The nanobody covers a mixed surface on glutaredoxin 3 from Planctomycetia, a member of a family of small thiol-disulfide redox proteins. One part is the end of a helix and the loop after it, where acidic and basic side chains surround an exposed tyrosine. The other is the end of a later helix, with an arginine, a leucine and a threonine, running into a loop with two serines. The flexible start of the chain lies close by. The surface therefore offers an aromatic ring, charges of both signs and free backbone groups.

Everything said here about structure and binding is inferred by computation, not observed in an experiment.

Target, glutaredoxin 3 (possibly one domain of it): MSDHQVTIYTRAHCHLCDEAKELLERYGLQLALVDIDADAQLRQRYTTCVPVVIIDGKERFRGRVNEILLRRLLTSSQTPAE

Starting nanobody: QVQLVESGGGLVQAGGSLRLSCAASGFTSSILFMAWYRQAPGKEREWVAAINYRSGTARYADSVKGRFTISRDNAKNTVYLQMNSLKPEDTAVYYCNVGAKISIGYLGFYWGQGTQVTVSA

In silico complex, binder last:
Amino acid sequence: MSDHQVTIYTRAHCHLCDEAKELLERYGLQLALVDIDADAQLRQRYTTCVPVVIIDGKERFRGRVNEILLRRLLTSSQTPAE
Amino acid sequence: QVQLVESGGGLVQAGGSLRLSCAASGFTSSILFMAWYRQAPGKEREWVAAINYRSGTARYADSVKGRFTISRDNAKNTVYLQMNSLKPEDTAVYYCNVGAKISIGYLGFYWGQGTQVTVSA
């Protein structure tokens, strides 16, 4: 569990981004928050779809986090990427 | 059987401190995280803080950052919440929460019965 790498592409004043962050924090996950407005390429790619949640290098969610799928991912037999 | 026993609640004046403990017993499965929630009268239960069991990484609700510290002692399966600079708004029943992997694909959530914290002005 502790080895999961979680990145959230976010922006300021984004209610859905706040909800995703809070949900993921409830599971004790360490989050890397990436502000898309700090990078023009990120802004172009993600402006209409934040939050985007990357877990262990793979995009898992956009918008709202599906908590059922999240729980299955966190309890899988797969070893998290190092 | 799985049991979560909270302790350390009480009455304290604003600006004071309390330390909550939650002893977890009866787990035969892997604990993934431990957390604290609270519920004030007439309000929904809200998340306060969580700690990753293995790494010890802590996360906090914005309303408590800088004032509360979550920690754990894995040898005792116990999670703590150090509450400093308490405010009347912190008055609530505080609940211990444990997330554990029951089996592949199944996460169990376990709850204590709660401990009352009352902060007087």

Residues are numbered sequentially along each chain as shown. In the starting design, the binder's CDR3 does much of the work. Leu107 and Phe109 pack on the target's Tyr27 and Arg71, Leu107 also reaches Thr75, and the backbones of Gly105 and Tyr106 hydrogen-bond to Thr75. Lys101 hydrogen-bonds to the backbone of Thr75 and Ser76, and Ile104 packs on Ser77. From CDR1, Phe33 packs on Tyr27 and Leu32 on Met1. In CDR2, Asn52 hydrogen-bonds to the backbone of Gly28, Thr57 packs on Gln30, and Arg59 lies against Glu25. Framework Trp47 packs on Glu25 and Arg26, while framework Lys65 sits near the target's Lys21, a pairing of like charges.

## Round 1: F33V and L107W

Two substitutions are made in the starting design. F33V trims the CDR1 phenylalanine that packs on the target's Tyr27. L107W enlarges the CDR3 leucine that touches Tyr27, Arg71 and Thr75. The predicted effect is negative, and the starting design stays the best design so far. The model does not place either new side chain reliably, so the contacts leave the result unexplained.

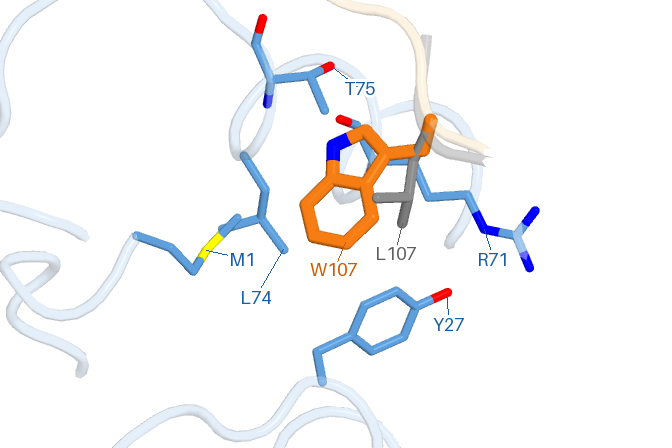
L107W in the binder, with the old side chain gray, the new one orange and target residues Met1, Tyr27, Arg71, Leu74 and Thr75 blue; the variant is laid onto the earlier design's pose. In every panel, a dashed line is a polar contact in that particular model; the text counts only contacts that most of the models share.

## Round 2: F33V

Here F33V is made alone, again replacing the phenylalanine that rests on Tyr27. The variant is a poorer predicted binder than the best design so far, which is kept. No dependable position emerges for Val33. Valine is smaller than phenylalanine and has no aromatic ring, so weaker cover of Tyr27 is a possible reason.

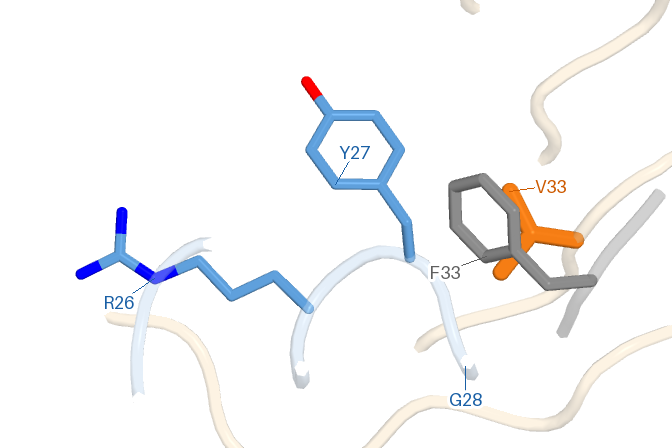
F33V in CDR1, with target residues Arg26, Tyr27 and Gly28.

## Round 3: Y106D and L107W

Two neighbors in CDR3 change together. Tyr106 hydrogen-bonds to Thr75 through its own backbone, and Leu107 packs on Tyr27, Arg71 and Thr75. Y106D brings in a negative charge, and L107W a large aromatic ring. Computed binding goes down, and neither substitution is carried forward. Since the new contacts cannot be modelled with confidence, the reason stays open, as does each substitution's share.

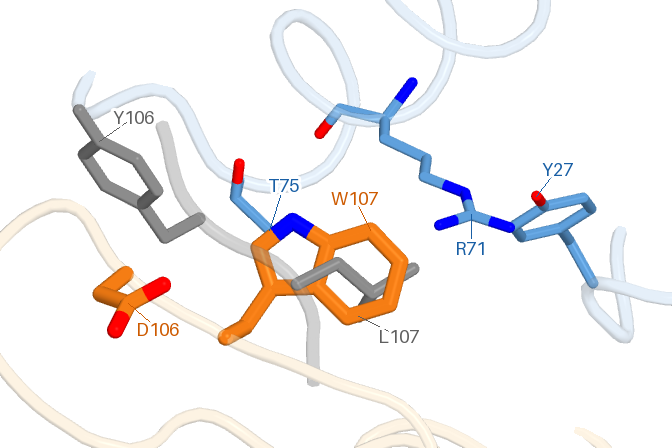
L107W and Y106D in CDR3, laid onto the earlier design's pose, with target residues Tyr27, Arg71 and Thr75.

## Round 4: R59N and Y106D

Y106D returns, now with R59N in CDR2. Arg59 packs on the target's Glu25, and Tyr106 contributes its backbone hydrogen bond to Thr75. Together the substitutions are computed to be strongly favorable, and both are carried forward in the new best design so far.

Asn59 still packs on Glu25, and its side chain now hydrogen-bonds to the backbone of Glu25 and Leu29. Asp106 keeps the backbone bond to Thr75. Elsewhere, Trp47 gains contact with Glu22, and Ala50 with Arg26. Asparagine's compact polar side chain probably suits the exposed backbone here, but the pair was not separated, so the gain cannot be assigned to either substitution.

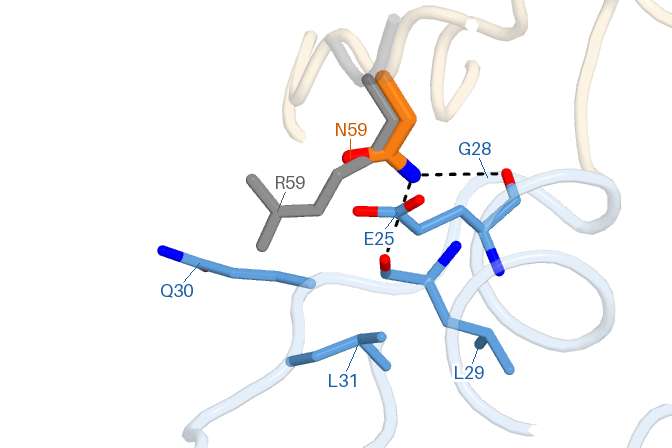
R59N in CDR2, with target residues Glu25, Gly28, Leu29, Gln30 and Leu31.

## Round 5: F33V

F33V is tried in the improved design, where Phe33 still packs on Tyr27. This time the predicted effect is strongly negative, and Phe33 stays. Val33 does touch Tyr27, but Lys101, away in CDR3, loses its hydrogen bond to the backbone of Ser76. Valine's smaller surface may cover the tyrosine less well; the contacts do not show why a distant bond is lost.

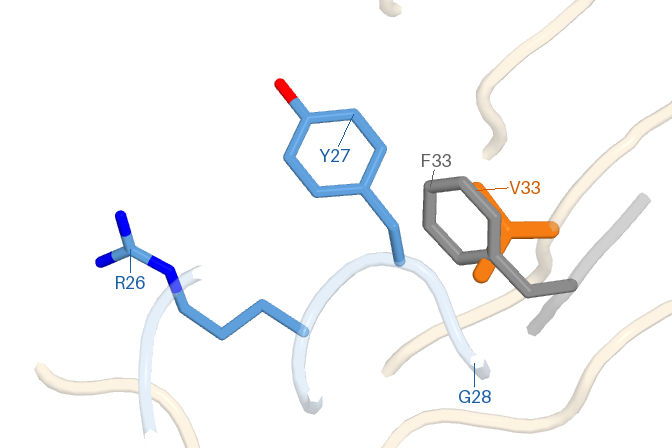
F33V in CDR1, with target residues Arg26, Tyr27 and Gly28.

## Round 6: L107W

L107W now stands alone. The leucine it replaces packs on Tyr27, Arg71 and Thr75, next to Phe109, which shares the first two of those residues. The variant is a much poorer predicted binder, so Leu107 remains in the best design so far. The model gives no trustworthy placement for Trp107. Its bulk may be hard to accommodate with Phe109 close by, though no contact confirms this.

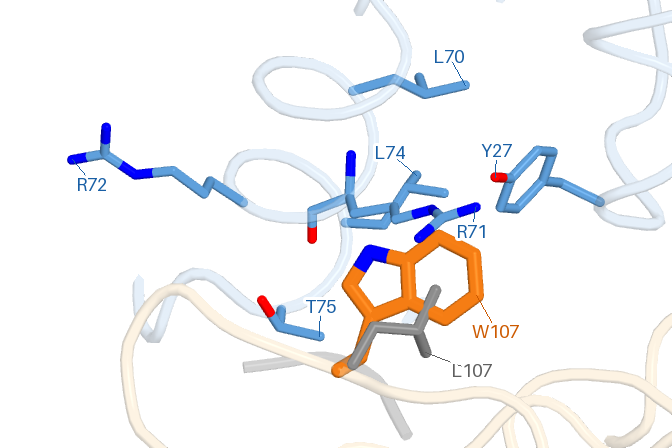
L107W in CDR3, laid onto the earlier design's pose, with target residues Tyr27, Leu70, Arg71, Arg72, Leu74 and Thr75.

## Round 7: F33V and L107W

The pair from the first round is repeated in the current background. Both old side chains pack on Tyr27, and Leu107 also meets Arg71 and Thr75. Computed binding goes down by a large margin, and both substitutions are dropped. Neither Val33 nor Trp107 settles into a reliable pose. The result at least suggests that a smaller residue at 33 is not enough to make room for tryptophan at 107.

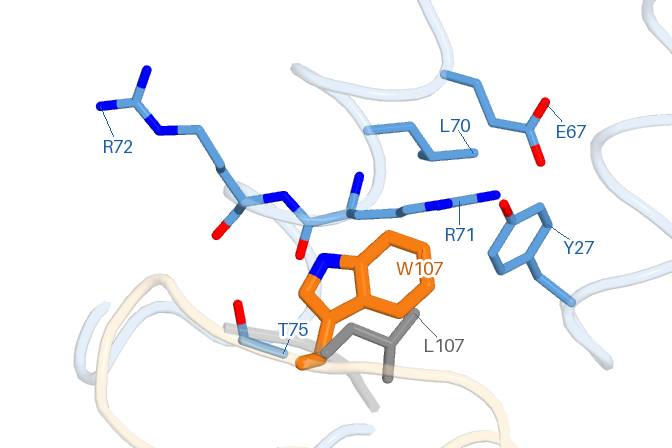
L107W in CDR3, laid onto the earlier design's pose, with target residues Tyr27, Glu67, Leu70, Arg71, Arg72 and Thr75.

## Round 8: G105R and L107P

Gly105 forms backbone hydrogen bonds with Thr75, and Leu107 packs on Tyr27, Arg71 and Thr75. G105R puts a long, positively charged side chain where there was none, while L107P swaps a flexible nonpolar side chain for a rigid ring. The pair is computed to be highly unfavorable, and the best design so far is unchanged. Neither new residue has a dependable set of contacts. Arginine's size and charge may be unwelcome near the target's own Arg71, but the two effects cannot be told apart.

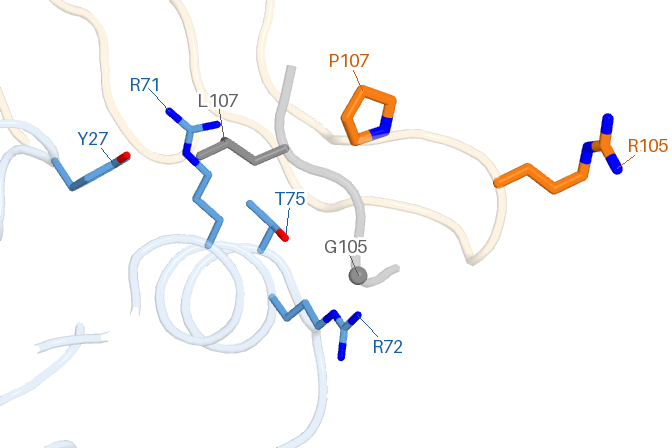
L107P and G105R in CDR3, with target residues Tyr27, Arg71, Arg72 and Thr75.

## Round 9: L107W and F109E

L107W comes back with a new partner. Leu107 packs on Tyr27, Arg71 and Thr75, while Phe109 packs on Tyr27 and Arg71. F109E exchanges that aromatic ring for an acidic side chain. The pair is a better predicted binder, and both substitutions enter the best design so far.

Trp107 keeps all of leucine's contacts and adds Leu74, while Glu109 forms a salt bridge with Arg71. Asn52 gains a hydrogen bond to Asp3 and packs on Gly28. There are losses too: Lys101 no longer bonds to the backbone of Thr75, and neither does the backbone of Asp106. Opposite charges at Glu109 and Arg71 offer a likely reason for the gain. L107W alone is unfavorable in round 6, but F109E is never tested alone, so its separate effect is unknown.

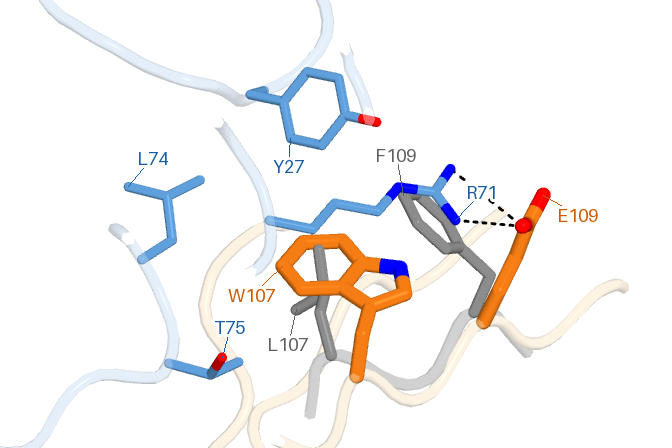
L107W and F109E in CDR3, with target residues Tyr27, Arg71, Leu74 and Thr75.

## Round 10: N59M

Asn59 in CDR2 packs on Glu25 and hydrogen-bonds to the backbone of Glu25 and Leu29. N59M replaces it with a longer, nonpolar side chain. The predicted effect is strongly negative, and Asn59 stays. Met59 has no confident placement, but its side chain cannot be expected to replace asparagine's hydrogen bonds, which is a plausible cause.

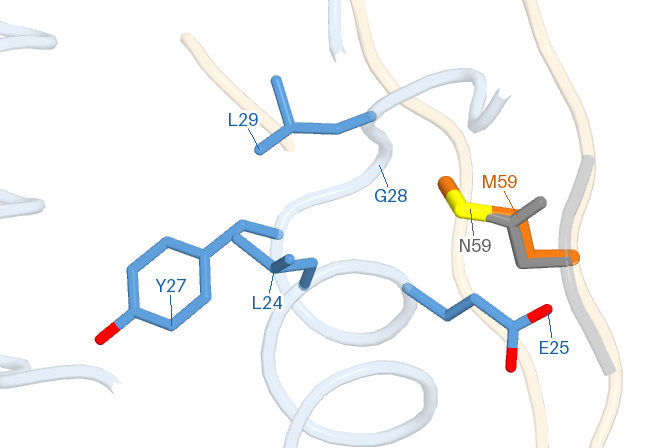
N59M in CDR2, laid onto the earlier design's pose, with target residues Leu24, Glu25, Tyr27, Gly28 and Leu29.

## Round 11: N59R and W107L

Both positions return to their starting residues. Asn59 bonds to the backbone of Glu25 and Leu29, and Trp107 packs on Tyr27, Arg71, Leu74 and Thr75. Together N59R and W107L make a far poorer predicted binder, and neither is kept.

Arg59 still packs on Glu25 and bonds to the backbone of Leu29, but not to that of Glu25. Leu107 holds on to Arg71 and Thr75 while losing Tyr27 and Leu74. The backbone of Asp106 regains its bond to Thr75, without rescuing the result. Leucine's smaller, non-aromatic surface probably contributes, though the share of each substitution is unknown.

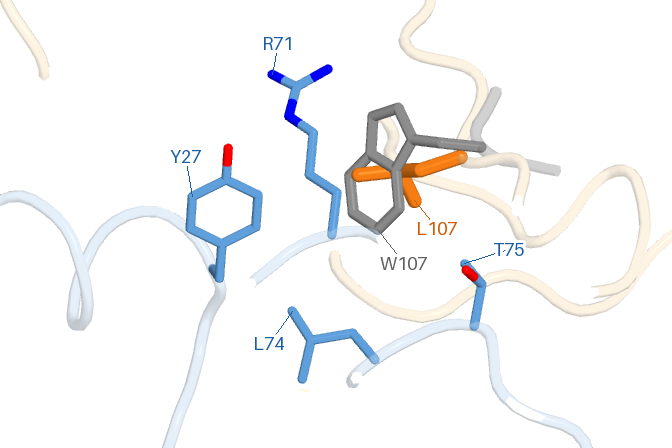
W107L in CDR3, with target residues Tyr27, Arg71, Leu74 and Thr75.

## Round 12: F33Y and D106Y

Phe33 packs on Tyr27, and Asp106 has only a marginal contact with Thr75. F33Y adds a hydroxyl to the ring, and D106Y restores the starting tyrosine. Computed binding drops sharply, and the best design so far stands. Tyr33 still packs on Tyr27, but Tyr106 has no lasting contact with the target, and Ile104 loses Ser76. Exchanging a small charged side chain for a bulky aromatic one may disturb this part of CDR3, but F33Y could equally be responsible.

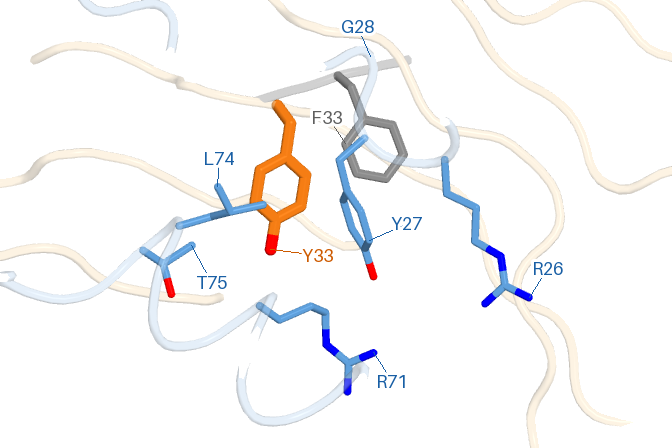
F33Y in CDR1, with target residues Arg26, Tyr27, Gly28, Arg71, Leu74 and Thr75.

## Round 13: F33V

F33V is made once more, now in a design that carries Trp107 and Glu109. Phe33 packs on Tyr27, as before. The substitution is computed to be favorable, and Val33 joins the best design so far. It keeps the contact with Tyr27, and the backbone of Asp106 again hydrogen-bonds to Thr75. With Trp107 also covering Tyr27, a smaller nonpolar residue may now be sufficient at 33. Round 7 shows that Trp107 without Glu109 does not give this benefit.

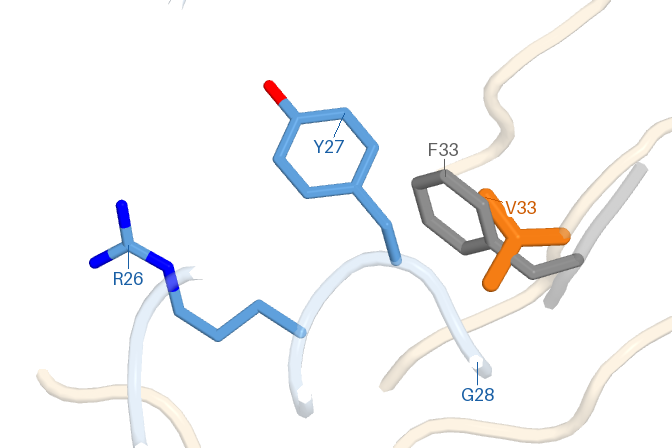
F33V in CDR1, with target residues Arg26, Tyr27 and Gly28.

## Round 14: K101S and I104L

Lys101 packs on Thr75 and hydrogen-bonds to the backbone of Ser76, while Ile104 packs on Ser76. K101S shortens the first side chain and removes its charge; I104L only reshapes a nonpolar one. The pair is a poorer predicted binder and is not carried forward. Ser101 still packs on Thr75 but lacks the bond to Ser76, and Leu104 keeps its contact. The backbone bonds from Gly105 (the paired one) and Asp106 to Thr75 also disappear. Serine's shorter reach is a likely factor, although the test does not isolate it.

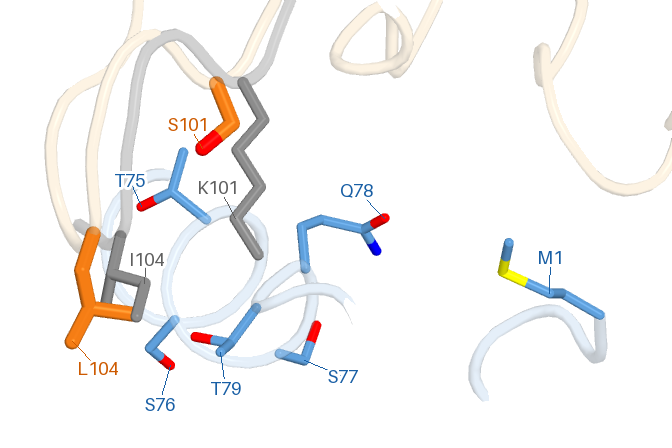
I104L and K101S in CDR3, with target residues Met1, Thr75, Ser76, Ser77, Gln78 and Thr79.

## Round 15: A50G and S103Q

Ala50 in CDR2 packs on Arg26, and Ser103 in CDR3 makes only slight contact with Thr75. A50G removes a methyl group, and S103Q lengthens a polar side chain. The predicted effect is negative, so both original residues stay. Gly50 has no stable contact with the target, Trp47 loses Glu22, and Gln103 touches Thr75 no more than serine did. The lost methyl group may matter, but S103Q cannot be excluded as a cause.

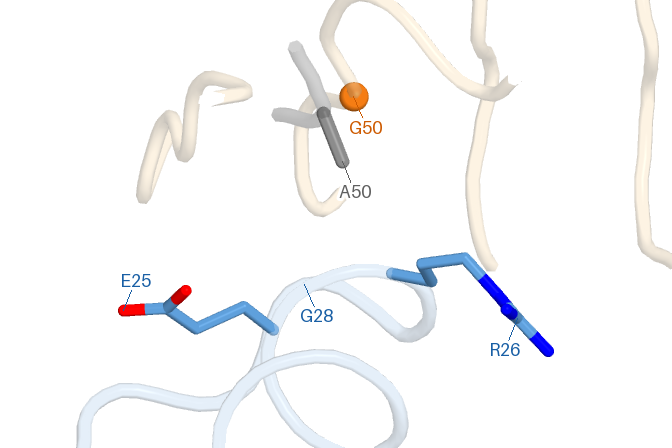
A50G in CDR2, with target residues Glu25, Arg26 and Gly28.

## Round 16: V33Q

Val33 packs on the target's Tyr27. V33Q puts a longer, polar side chain in its place. Computed binding goes down, and Val33 remains. Gln33 still packs on Tyr27, so contact alone does not account for the difference; a polar group may simply suit the aromatic ring less well than a nonpolar one.

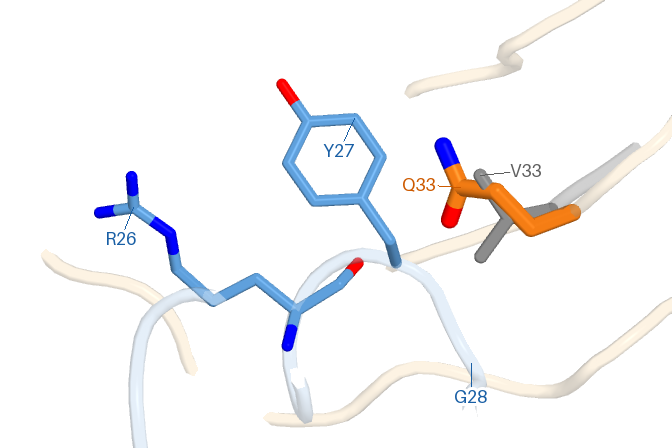
V33Q in CDR1, with target residues Arg26, Tyr27 and Gly28.

The best design overall is the one from round 13. It carries F33V, R59N, Y106D, L107W and F109E, and is predicted to bind far better than the starting nanobody.

Final nanobody: QVQLVESGGGLVQAGGSLRLSCAASGFTSSILVMAWYRQAPGKEREWVAAINYRSGTANYADSVKGRFTISRDNAKNTVYLQMNSLKPEDTAVYYCNVGAKISIGDWGEYWGQGTQVTVSA

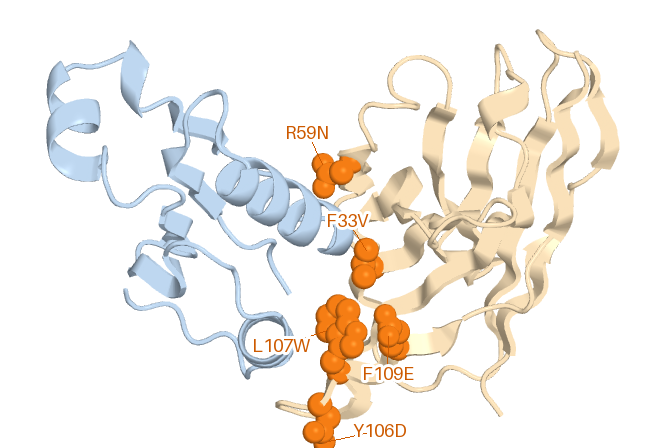
The whole final complex, with the target pale blue, the binder pale orange and the side chains that differ from the start shown as orange spheres.

## What this target wants from a binder

The predictions favor a CDR3 that treats Tyr27 and Arg71 as one site. A broad aromatic residue at 107 and an acidic one at 109 work as a pair: Trp107 covers Tyr27, Arg71, Leu74 and Thr75, while Glu109 answers Arg71's charge. Tryptophan beside Phe109 is unfavorable in every test, so it is best not introduced alone.

Position 33 depends on its surroundings. Phenylalanine is favored over valine until both Trp107 and Glu109 are present; after that, valine is favored over both phenylalanine and glutamine. A nonpolar residue is the common thread.

At 59, the predictions favor a compact polar side chain that can bond to the backbone of Glu25 and Leu29. Methionine is clearly unfavorable, and arginine looks poor, though its evidence comes from paired substitutions. Aspartate at 106 appears in the successful combination, but its own effect is never isolated.

The CDR3 backbone along Thr75 and Ser76 also deserves protection. Keeping Gly105, Lys101 and Ile104 is the cautious choice, as is keeping Ala50 against Arg26, though each was tested only alongside another substitution. What to avoid, on these predictions, is bulk or lost polarity where the binder meets the target's backbone, and any single change at Tyr27 that ignores its neighbors.